# Substitutions in a nanobody against a heavy-metal-associated domain

The starting design was a 121-residue nanobody (VHH) with no reliable modelled position on its target, a heavy-metal-associated domain-containing protein from a Candidatus Fermentithermobacillaceae bacterium. However plausible they seem, all structures and binding effects described here were computed, and none was measured.

Target sequence: MKTVDLKIKGMGCSHCEKRVADSLRKIGVLESTVSAKTGSARVTFDPAKISVDMLEKAVSDAGYQVIGVSEA

Starting design: QVQLQESGGGLVQPGGSLRLSCAASGRTFGIIEDSWFRQAPGKEREFVAVARRKYGLTFYADSVQGRFTVSRDDAKNTVYLQMNSLKPEDTAVYYCAIRIRLSTSGTQVYWGQGTQVTVSS

The predicted pose of the binder on its target:
């Protein structure tokens, strides 16, 4: 399992957190913690099944943009 | 339309090192990620390492962290896997893979044919 921090542009409220969290859960991440306050999401996933590209797409599908990714 | 050629596999003693190469040729525009997987006899293929071109991000499987290093030579369209402190458990066929962005609609993964690594005393 691997954990990354996503930096996300445009999250301004708690509803944004749920939309992002739900989108990440839908693609099968193991865990996520989304914070509109810090504009970030910490995501744990199986790198054999999920790529960082898929994480970026899940955030985009929720209506926001990943602007940075780092190992946690 | 993309061809991947792995090389560098072979037989090595425990504690030894090998460097695998994966050369990409053909239609190589749009590569976003280079990765290594391995498959031991009777096991499912497992993730080993990935290098993302965006963000400069590199991940390793826990079983190889600190022993394996992935690197790239962009001019040669070649990715490398340096494998140090090899163990019998690392014995497998190693596959390289690349992910290519086709358009806004998605990506596609291309696989190499594999190279055998055998770690045995």
């Amino acid at each position: 399992m691997k954990t990354v921090d996503l930096k996300i542009k445009g999250m301004g409220c708690s509803h944004c957190e749920k939309r992002v969290a739900d989108s990440l859960r839908k693609i099968g991440v193991l865990e996520s913690t989304v914070s509109a306050k810090t504009g970030s999401a910490r995501v744990t996933f199986d790198p054999a099944k999920i790529s960082v590209d898929m994480l970026e797409k899940a955030v985009s599908d929720a209506g926001y943009q990943v602007i940075g990714v780092s190992e946690a | 339309q993309v061809q991947l050629q792995e090389s560098g596999g072979g037989l090595v003693q425990p504690g030894g090192s090998l460097r695998l190469s994966c050369a990409a040729s053909g239609r190589t525009f749009g590569i976003i990620e280079d990765s290594w997987f391995r498959q031991a006899p009777g096991k499912e293929r497992e993730f080993v390492a990935v290098a993302r071109r965006k963000y400069g991000l590199t991940f390793y499987a826990d079983s190889v962290q600190g022993r394996f290093t992935v690197s790239r030579d962009d001019a040669k369209n070649t990715v490398y896997l340096q494998m140090n402190s090899l163990k019998p458990e690392d014995t497998a066929v190693y596959y390289c893979a690349i992910r290519i962005r086709l358009s806004t609609s998605g990506t596609q993964v291309y696989w190499g044919q594999g190279t055998q690594v055998t770690v045995s005393s």

Residues were numbered sequentially along each chain, without an antibody numbering scheme. Every substitution was in the binder.

## The three CDR loops

When placed in the starting design, p.Leu57Gln shifted predicted binding unfavorably. It made a hydrophobic CDR2 side chain polar, but neither version docked convincingly, so no contact could explain the decline.

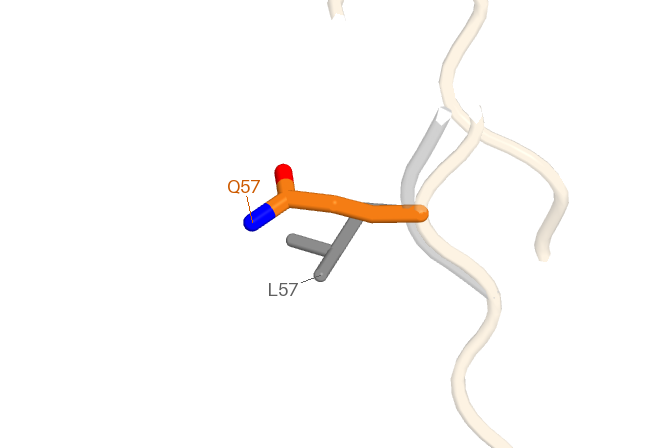
The p.Leu57Gln site, old binder overlaid on the new pose, with no target residue near enough to draw; close-ups show old side chains in gray, new in orange and target residues in blue. Throughout, dashed lines are the polar contacts of just the one model drawn; the text counts only contacts that most of the models share.

The p.Glu33Thr variant was a worse predicted binder than the starting design. CDR1 lost a negative charge and some reach, while the binder's placement remained uncertain.

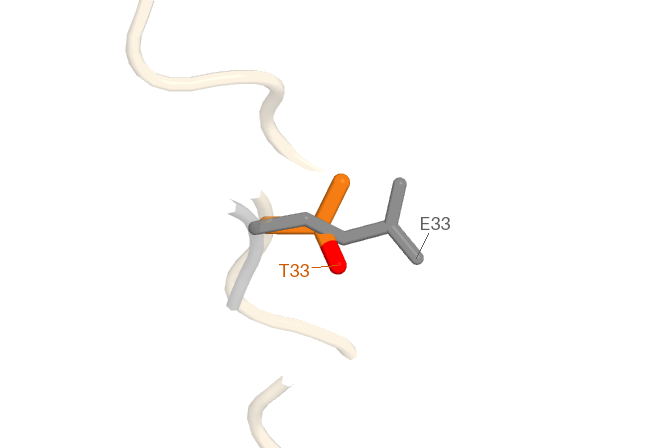
The p.Glu33Thr site, old binder overlaid on the new pose, with no target residue within drawing range.

The complex with the p.Ile32Val variant was predicted to be about as tight as the starting one. Trimming a methyl group from this CDR1 residue did not settle the pose, and isoleucine stayed.

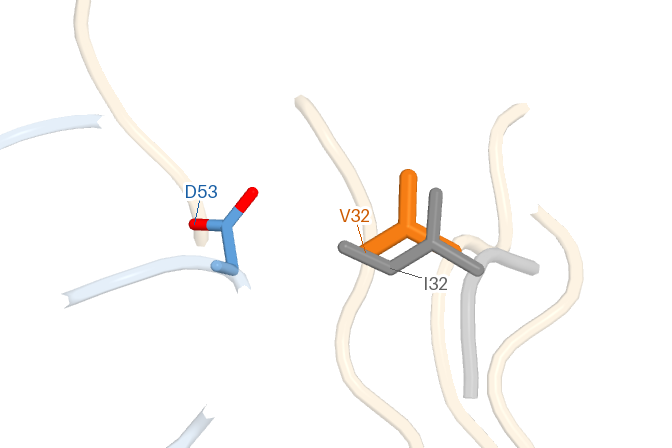
The p.Ile32Val site with target Asp53.

For p.Arg101Gly, the computed effect on binding was unfavorable. Glycine removed a long, positive side chain from CDR3 and would allow more backbone freedom, but without a dependable pose neither change could be blamed.

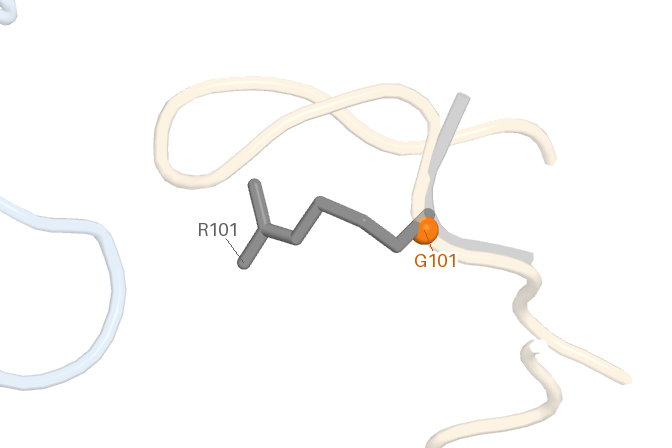
The p.Arg101Gly site, old binder overlaid on the new pose, with no target residue close enough to show.

## The CDR2 loop

As a result of p.Tyr55Thr + p.Leu57Arg, predicted affinity fell below that of the starting design. CDR2 gave up an aromatic ring and an aliphatic side chain for polar and charged groups. The docking stayed unresolved, and the two effects could not be separated.

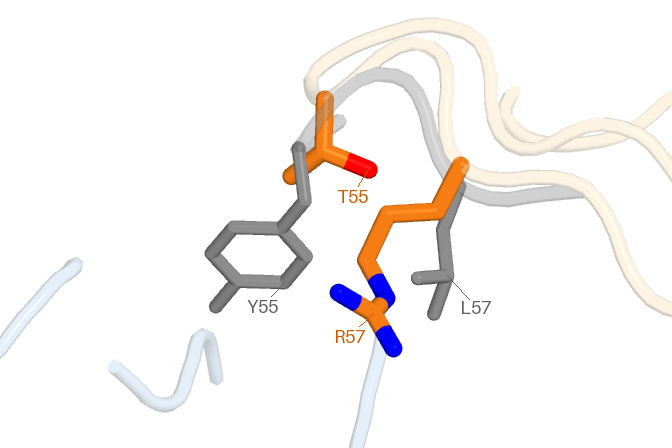
The p.Tyr55Thr + p.Leu57Arg sites, old binder overlaid on the new pose, with no target residue in range.

Grafting p.Tyr55Asn + p.Phe59Pro onto the starting design loosened its modelled grip. Two aromatic rings were removed from CDR2, again with no trustworthy complex to show which mattered.

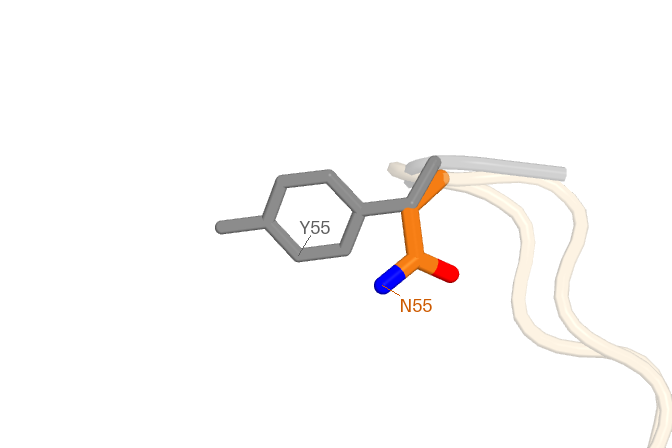
The p.Tyr55Asn site, old binder overlaid on the new pose, with no target residue near enough to draw.

Placed in the starting design, p.Phe59Ile shifted predicted binding strongly in its favor. The binder now took a well-defined position, with its Ile59 resting against Lys2 on a target strand. Lysine has a hydrocarbon stem beneath its charged tip, and a compact aliphatic side chain may have fitted against it more easily than the phenyl ring. This became the best design so far.

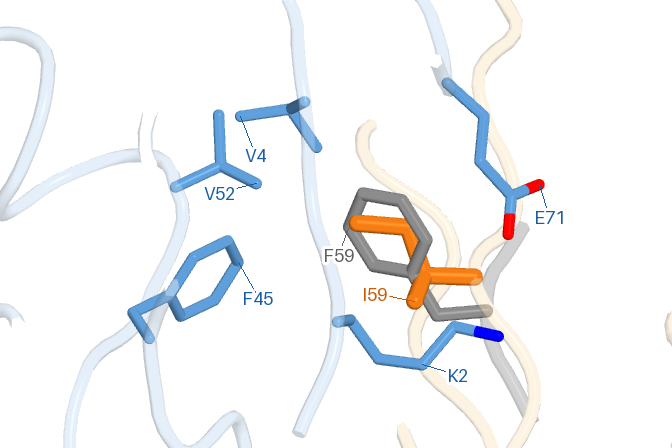
The p.Phe59Ile site with target Lys2, Val4, Phe45, Val52 and Glu71.

The p.Arg52Tyr variant was a better predicted binder than the best design so far, and was carried forward. In CDR2, Arg52 had lain against target Val52 and Asp53 and formed a salt bridge with Glu56, all on a helix. Tyr52 gave up the bridge and packed against target Ser51 and Val52, and binder Tyr55 also reached that valine.

Elsewhere, binder Glu33 lost its hydrogen bonds to the backbone of target Val52 and Asp53, and binder Leu57 lost touch with target Ser70. Covering the hydrophobic valine with aromatic rings may have outweighed these losses, since an exposed salt bridge often contributes little.

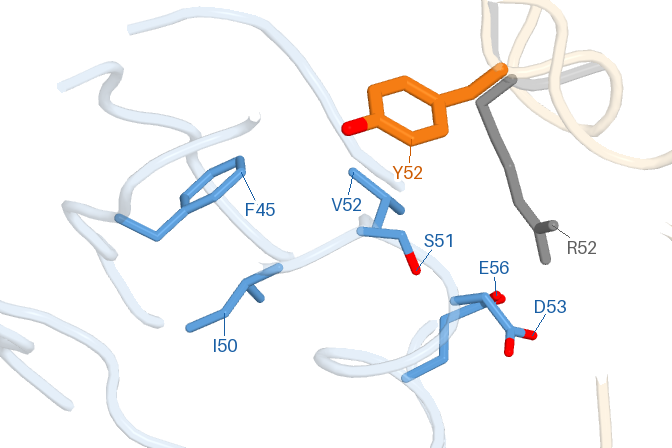
The p.Arg52Tyr site with target residues including Ser51, Val52, Asp53 and Glu56.

## CDR3 and CDR2 across helix and strand

The complex with the p.Thr107Pro + p.Val109Thr variant was predicted to be tighter than that of the best design so far, and both CDR3 substitutions were kept. Thr107 had only grazed target Asp53, whereas Pro107 packed against it. Position 109 made no lasting contact before or after.

Binder Arg99 gained packing against Asp53, and binder Leu57 regained target Ser70. Binder Arg101, however, lost its salt bridge to Asp53, and Glu33 came close to that like charge. Proline may have stiffened the loop in a useful shape, but the gain belonged to the pair.

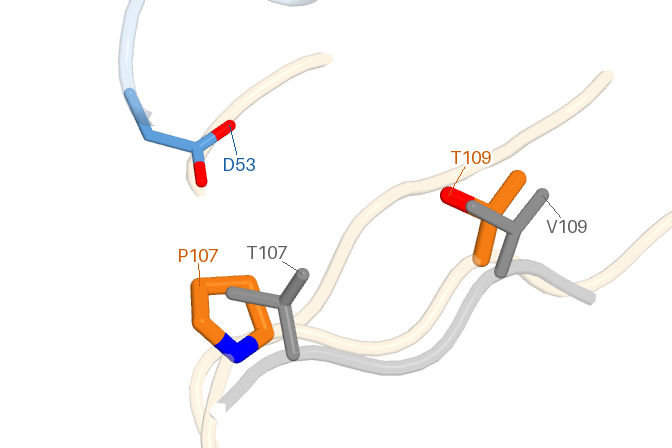
The p.Thr107Pro + p.Val109Thr sites with target Asp53.

For p.Leu57Ile, the computed effect was unfavorable relative to the best design so far. Both isomers lay along target Val69, Ser70 and Glu71, so their own contacts did not explain the difference. At target Ser51, binder Glu33 lost its hydrogen bond and Arg99 exchanged packing for a hydrogen bond. Branching nearer the backbone may have nudged the whole binder.

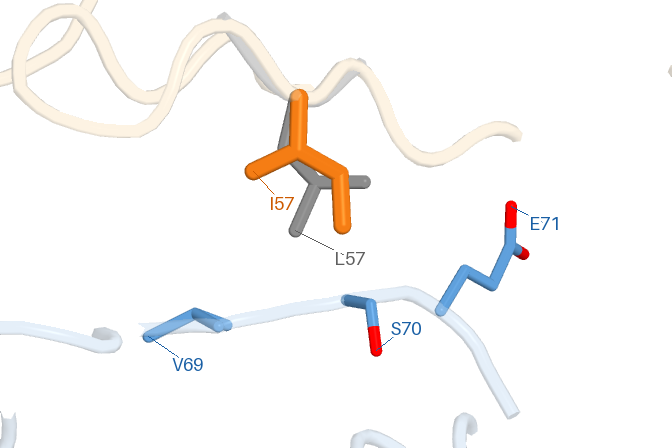
The p.Leu57Ile site with target Val69, Ser70 and Glu71.

As a result of p.Pro107Ser, predicted affinity dropped below that of the best design so far. Serine replaced proline's packing on target Asp53 with a hydrogen bond, while binder Glu33 lost its bond to target Ser51. Proline's ring and rigidity seemed more useful here than a hydroxyl, in keeping with the earlier move away from threonine.

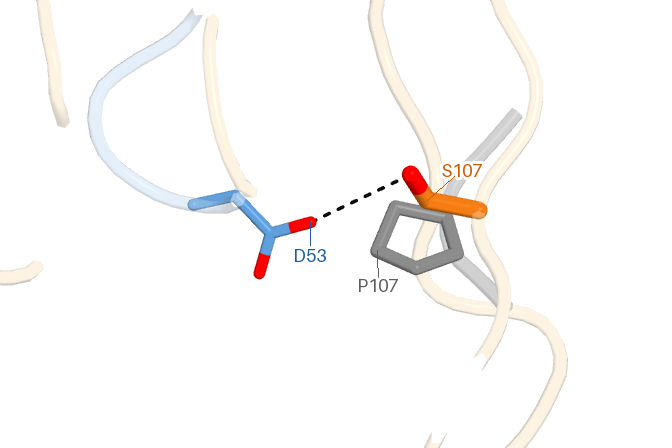
The p.Pro107Ser site with target Asp53.

Grafting p.Leu57Lys + p.Arg99Asn onto the best design so far greatly loosened its modelled grip, and the pose became unreliable. Leu57 had covered the target strand from Val69 to Glu71, while CDR3's Arg99 had packed against target Ser51 and Asp53 and formed a salt bridge with the latter. Lysine put a charge on the strand and asparagine removed one from beside the helix. Either or both could have been responsible.

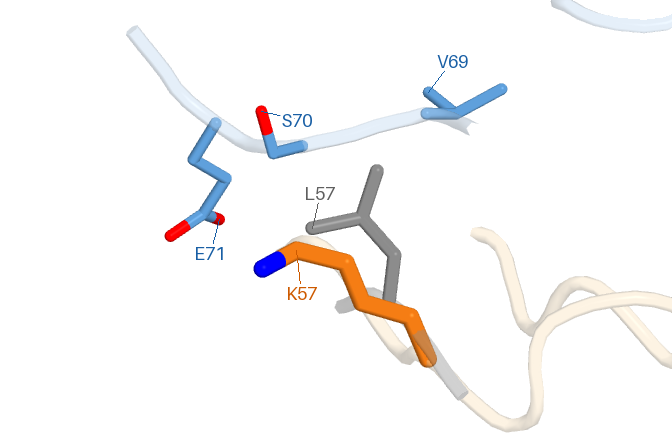
The p.Leu57Lys site with target Val69, Ser70 and Glu71.

## CDR1 at the start of the target helix

When placed in the best design so far, p.Glu33Asp shifted predicted binding unfavorably. Glu33 had hydrogen-bonded to target Ser51 despite sitting near the negative Asp53. Aspartate, one carbon shorter, lost the bond and kept the repulsion, which suggested that reach mattered.

Binder Arg99 also lost its packing on Ser51 and Asp53, and Leu57 slipped off target Ser70. New contacts did not compensate: binder Phe47 met target Ala48, while binder Gln65 and Arg99 hydrogen-bonded to target Lys2 and Ser51, respectively.

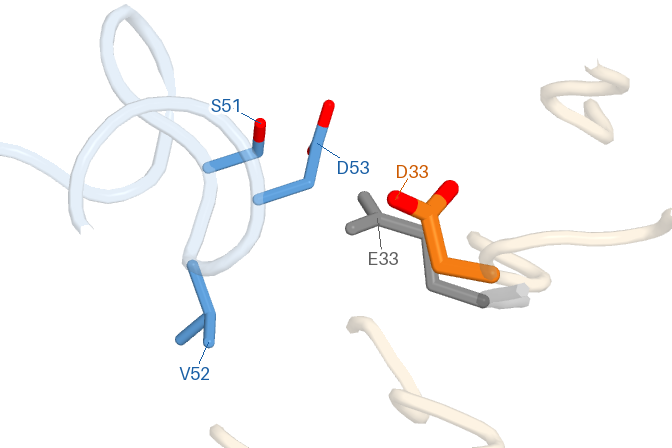
The p.Glu33Asp site with target Ser51, Val52 and Asp53.

The p.Ile32Leu variant was predicted to bind about as well as the best design so far, which retained isoleucine. Both side chains leaned on target Asp53. Together with the earlier valine result, this suggested little preference among these aliphatic shapes.

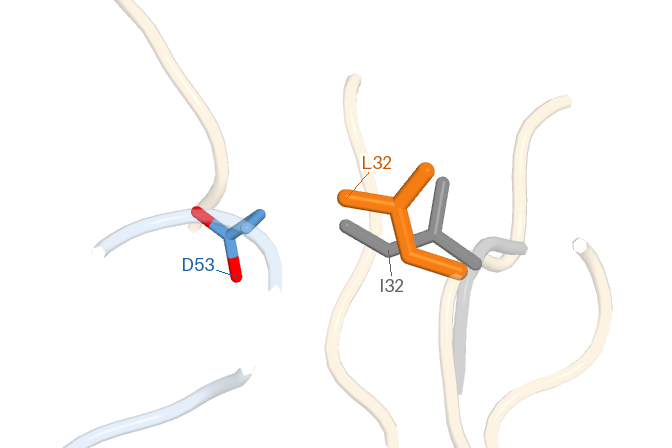
The p.Ile32Leu site with target Asp53.

## The target strands and neighboring helix

The complex with the p.Leu57Val + p.Arg99Thr variant was predicted to be much weaker than that of the best design so far. Val57 still touched target Val69 and Ser70 but fell short of Glu71. Thr99 kept none of arginine's steady contacts with target Ser51 and Asp53.

Binder Glu33 lost both its Ser51 bond and its unfavorable closeness to Asp53. Binder Arg101 recovered a salt bridge to Asp53, Tyr52 bonded to the backbone of target Val52, and Tyr55 met target Val66, yet these did not rescue the design. Shortening both side chains probably cost too much packing, though their shares were unknown.

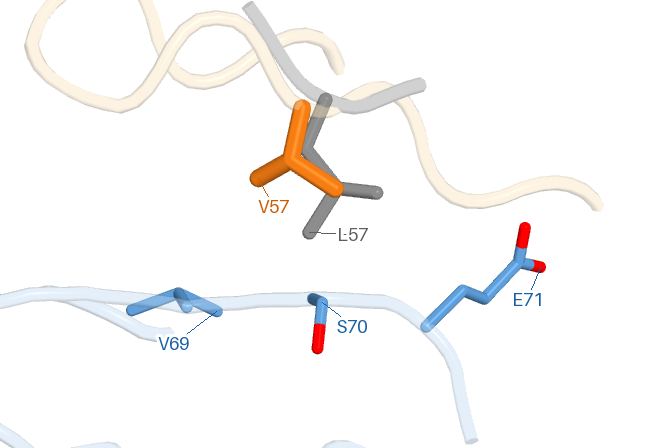
The p.Leu57Val site with target Val69, Ser70 and Glu71.

For p.Ile59Glu, the computed effect was strongly unfavorable against the best design so far. Isoleucine had packed on target Lys2, and glutamate might have paired with that charge, but no dependable pose survived. With phenylalanine also faring poorly, the site appeared to need compact hydrophobic packing more than an opposite charge.

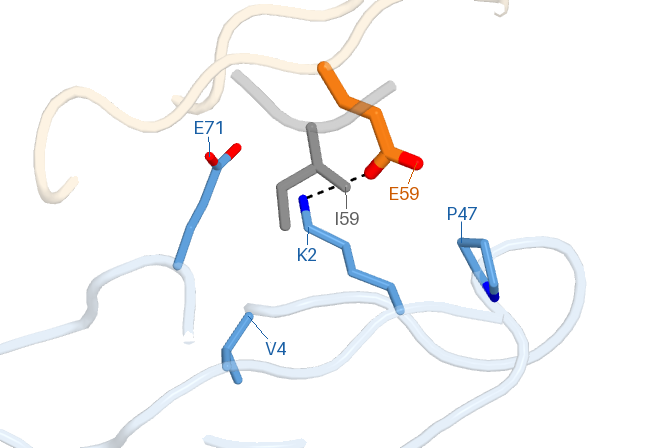
The p.Ile59Glu site with target Lys2, Val4, Pro47 and Glu71.

As a result of p.Leu57Arg, predicted affinity fell far below that of the best design so far. Leucine's packing along target Val69, Ser70 and Glu71 gave way to an uncertain pose, despite the chance of pairing arginine with Glu71. This isolated a cost at position 57, probably from forcing a long, charged side chain into a site suited to leucine.

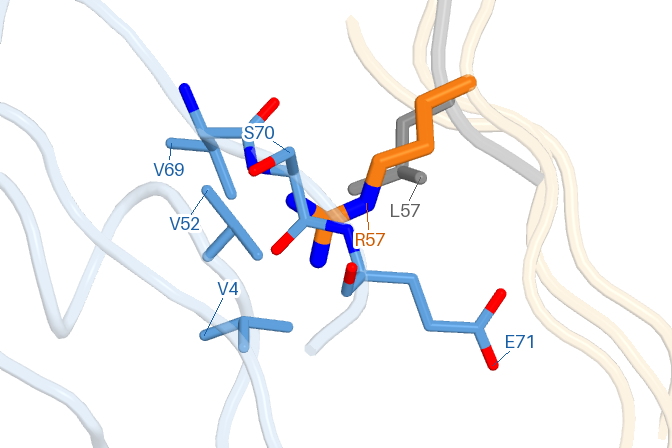
The p.Leu57Arg variant overlaid on the earlier design's pose, with target Val4, Val52, Val69, Ser70 and Glu71.

## The whole interface

The best design overall carried p.Arg52Tyr + p.Phe59Ile + p.Thr107Pro + p.Val109Thr. It was predicted to bind far better than the starting design, through a confidently modelled interface.

Final design: QVQLQESGGGLVQPGGSLRLSCAASGRTFGIIEDSWFRQAPGKEREFVAVAYRKYGLTIYADSVQGRFTVSRDDAKNTVYLQMNSLKPEDTAVYYCAIRIRLSTSGPQTYWGQGTQVTVSS

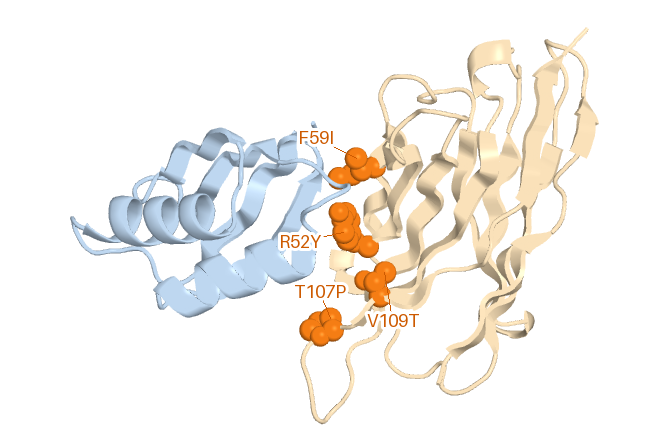
The final complex, with the target in pale blue, the binder in pale orange and side chains differing from the start as orange spheres.

On the target's strands, the predictions favored aliphatic packing: binder Ile59 against Lys2, and Leu57 along Val69 to Glu71. The binder's framework supplied polar partners for Lys2, namely the Tyr60 backbone and an Asp62 salt bridge, while its Phe37 and Phe47 covered target Ala48 and Pro47.

At the helix, they favored aromatic Tyr52 over target Val52. Binder Tyr55 also covered that valine, and it and Lys54 engaged target Glu56 by a hydrogen bond and a salt bridge, though neither was changed alone. Around target Ser51 and Asp53, the preferred arrangement had a glutamate at binder position 33, a rigid proline at 107 and an aliphatic residue at 32. The long, positive Arg99 also appeared useful, although it was only replaced alongside Leu57.

The predictions disfavored polar, charged or beta-branched replacements for Leu57, phenylalanine or glutamate at 59, shorter side chains at 33 and serine at 107. Near this target's charged residues, well-fitted packing was generally expected to serve a binder better than another possible charge pair or hydrogen bond.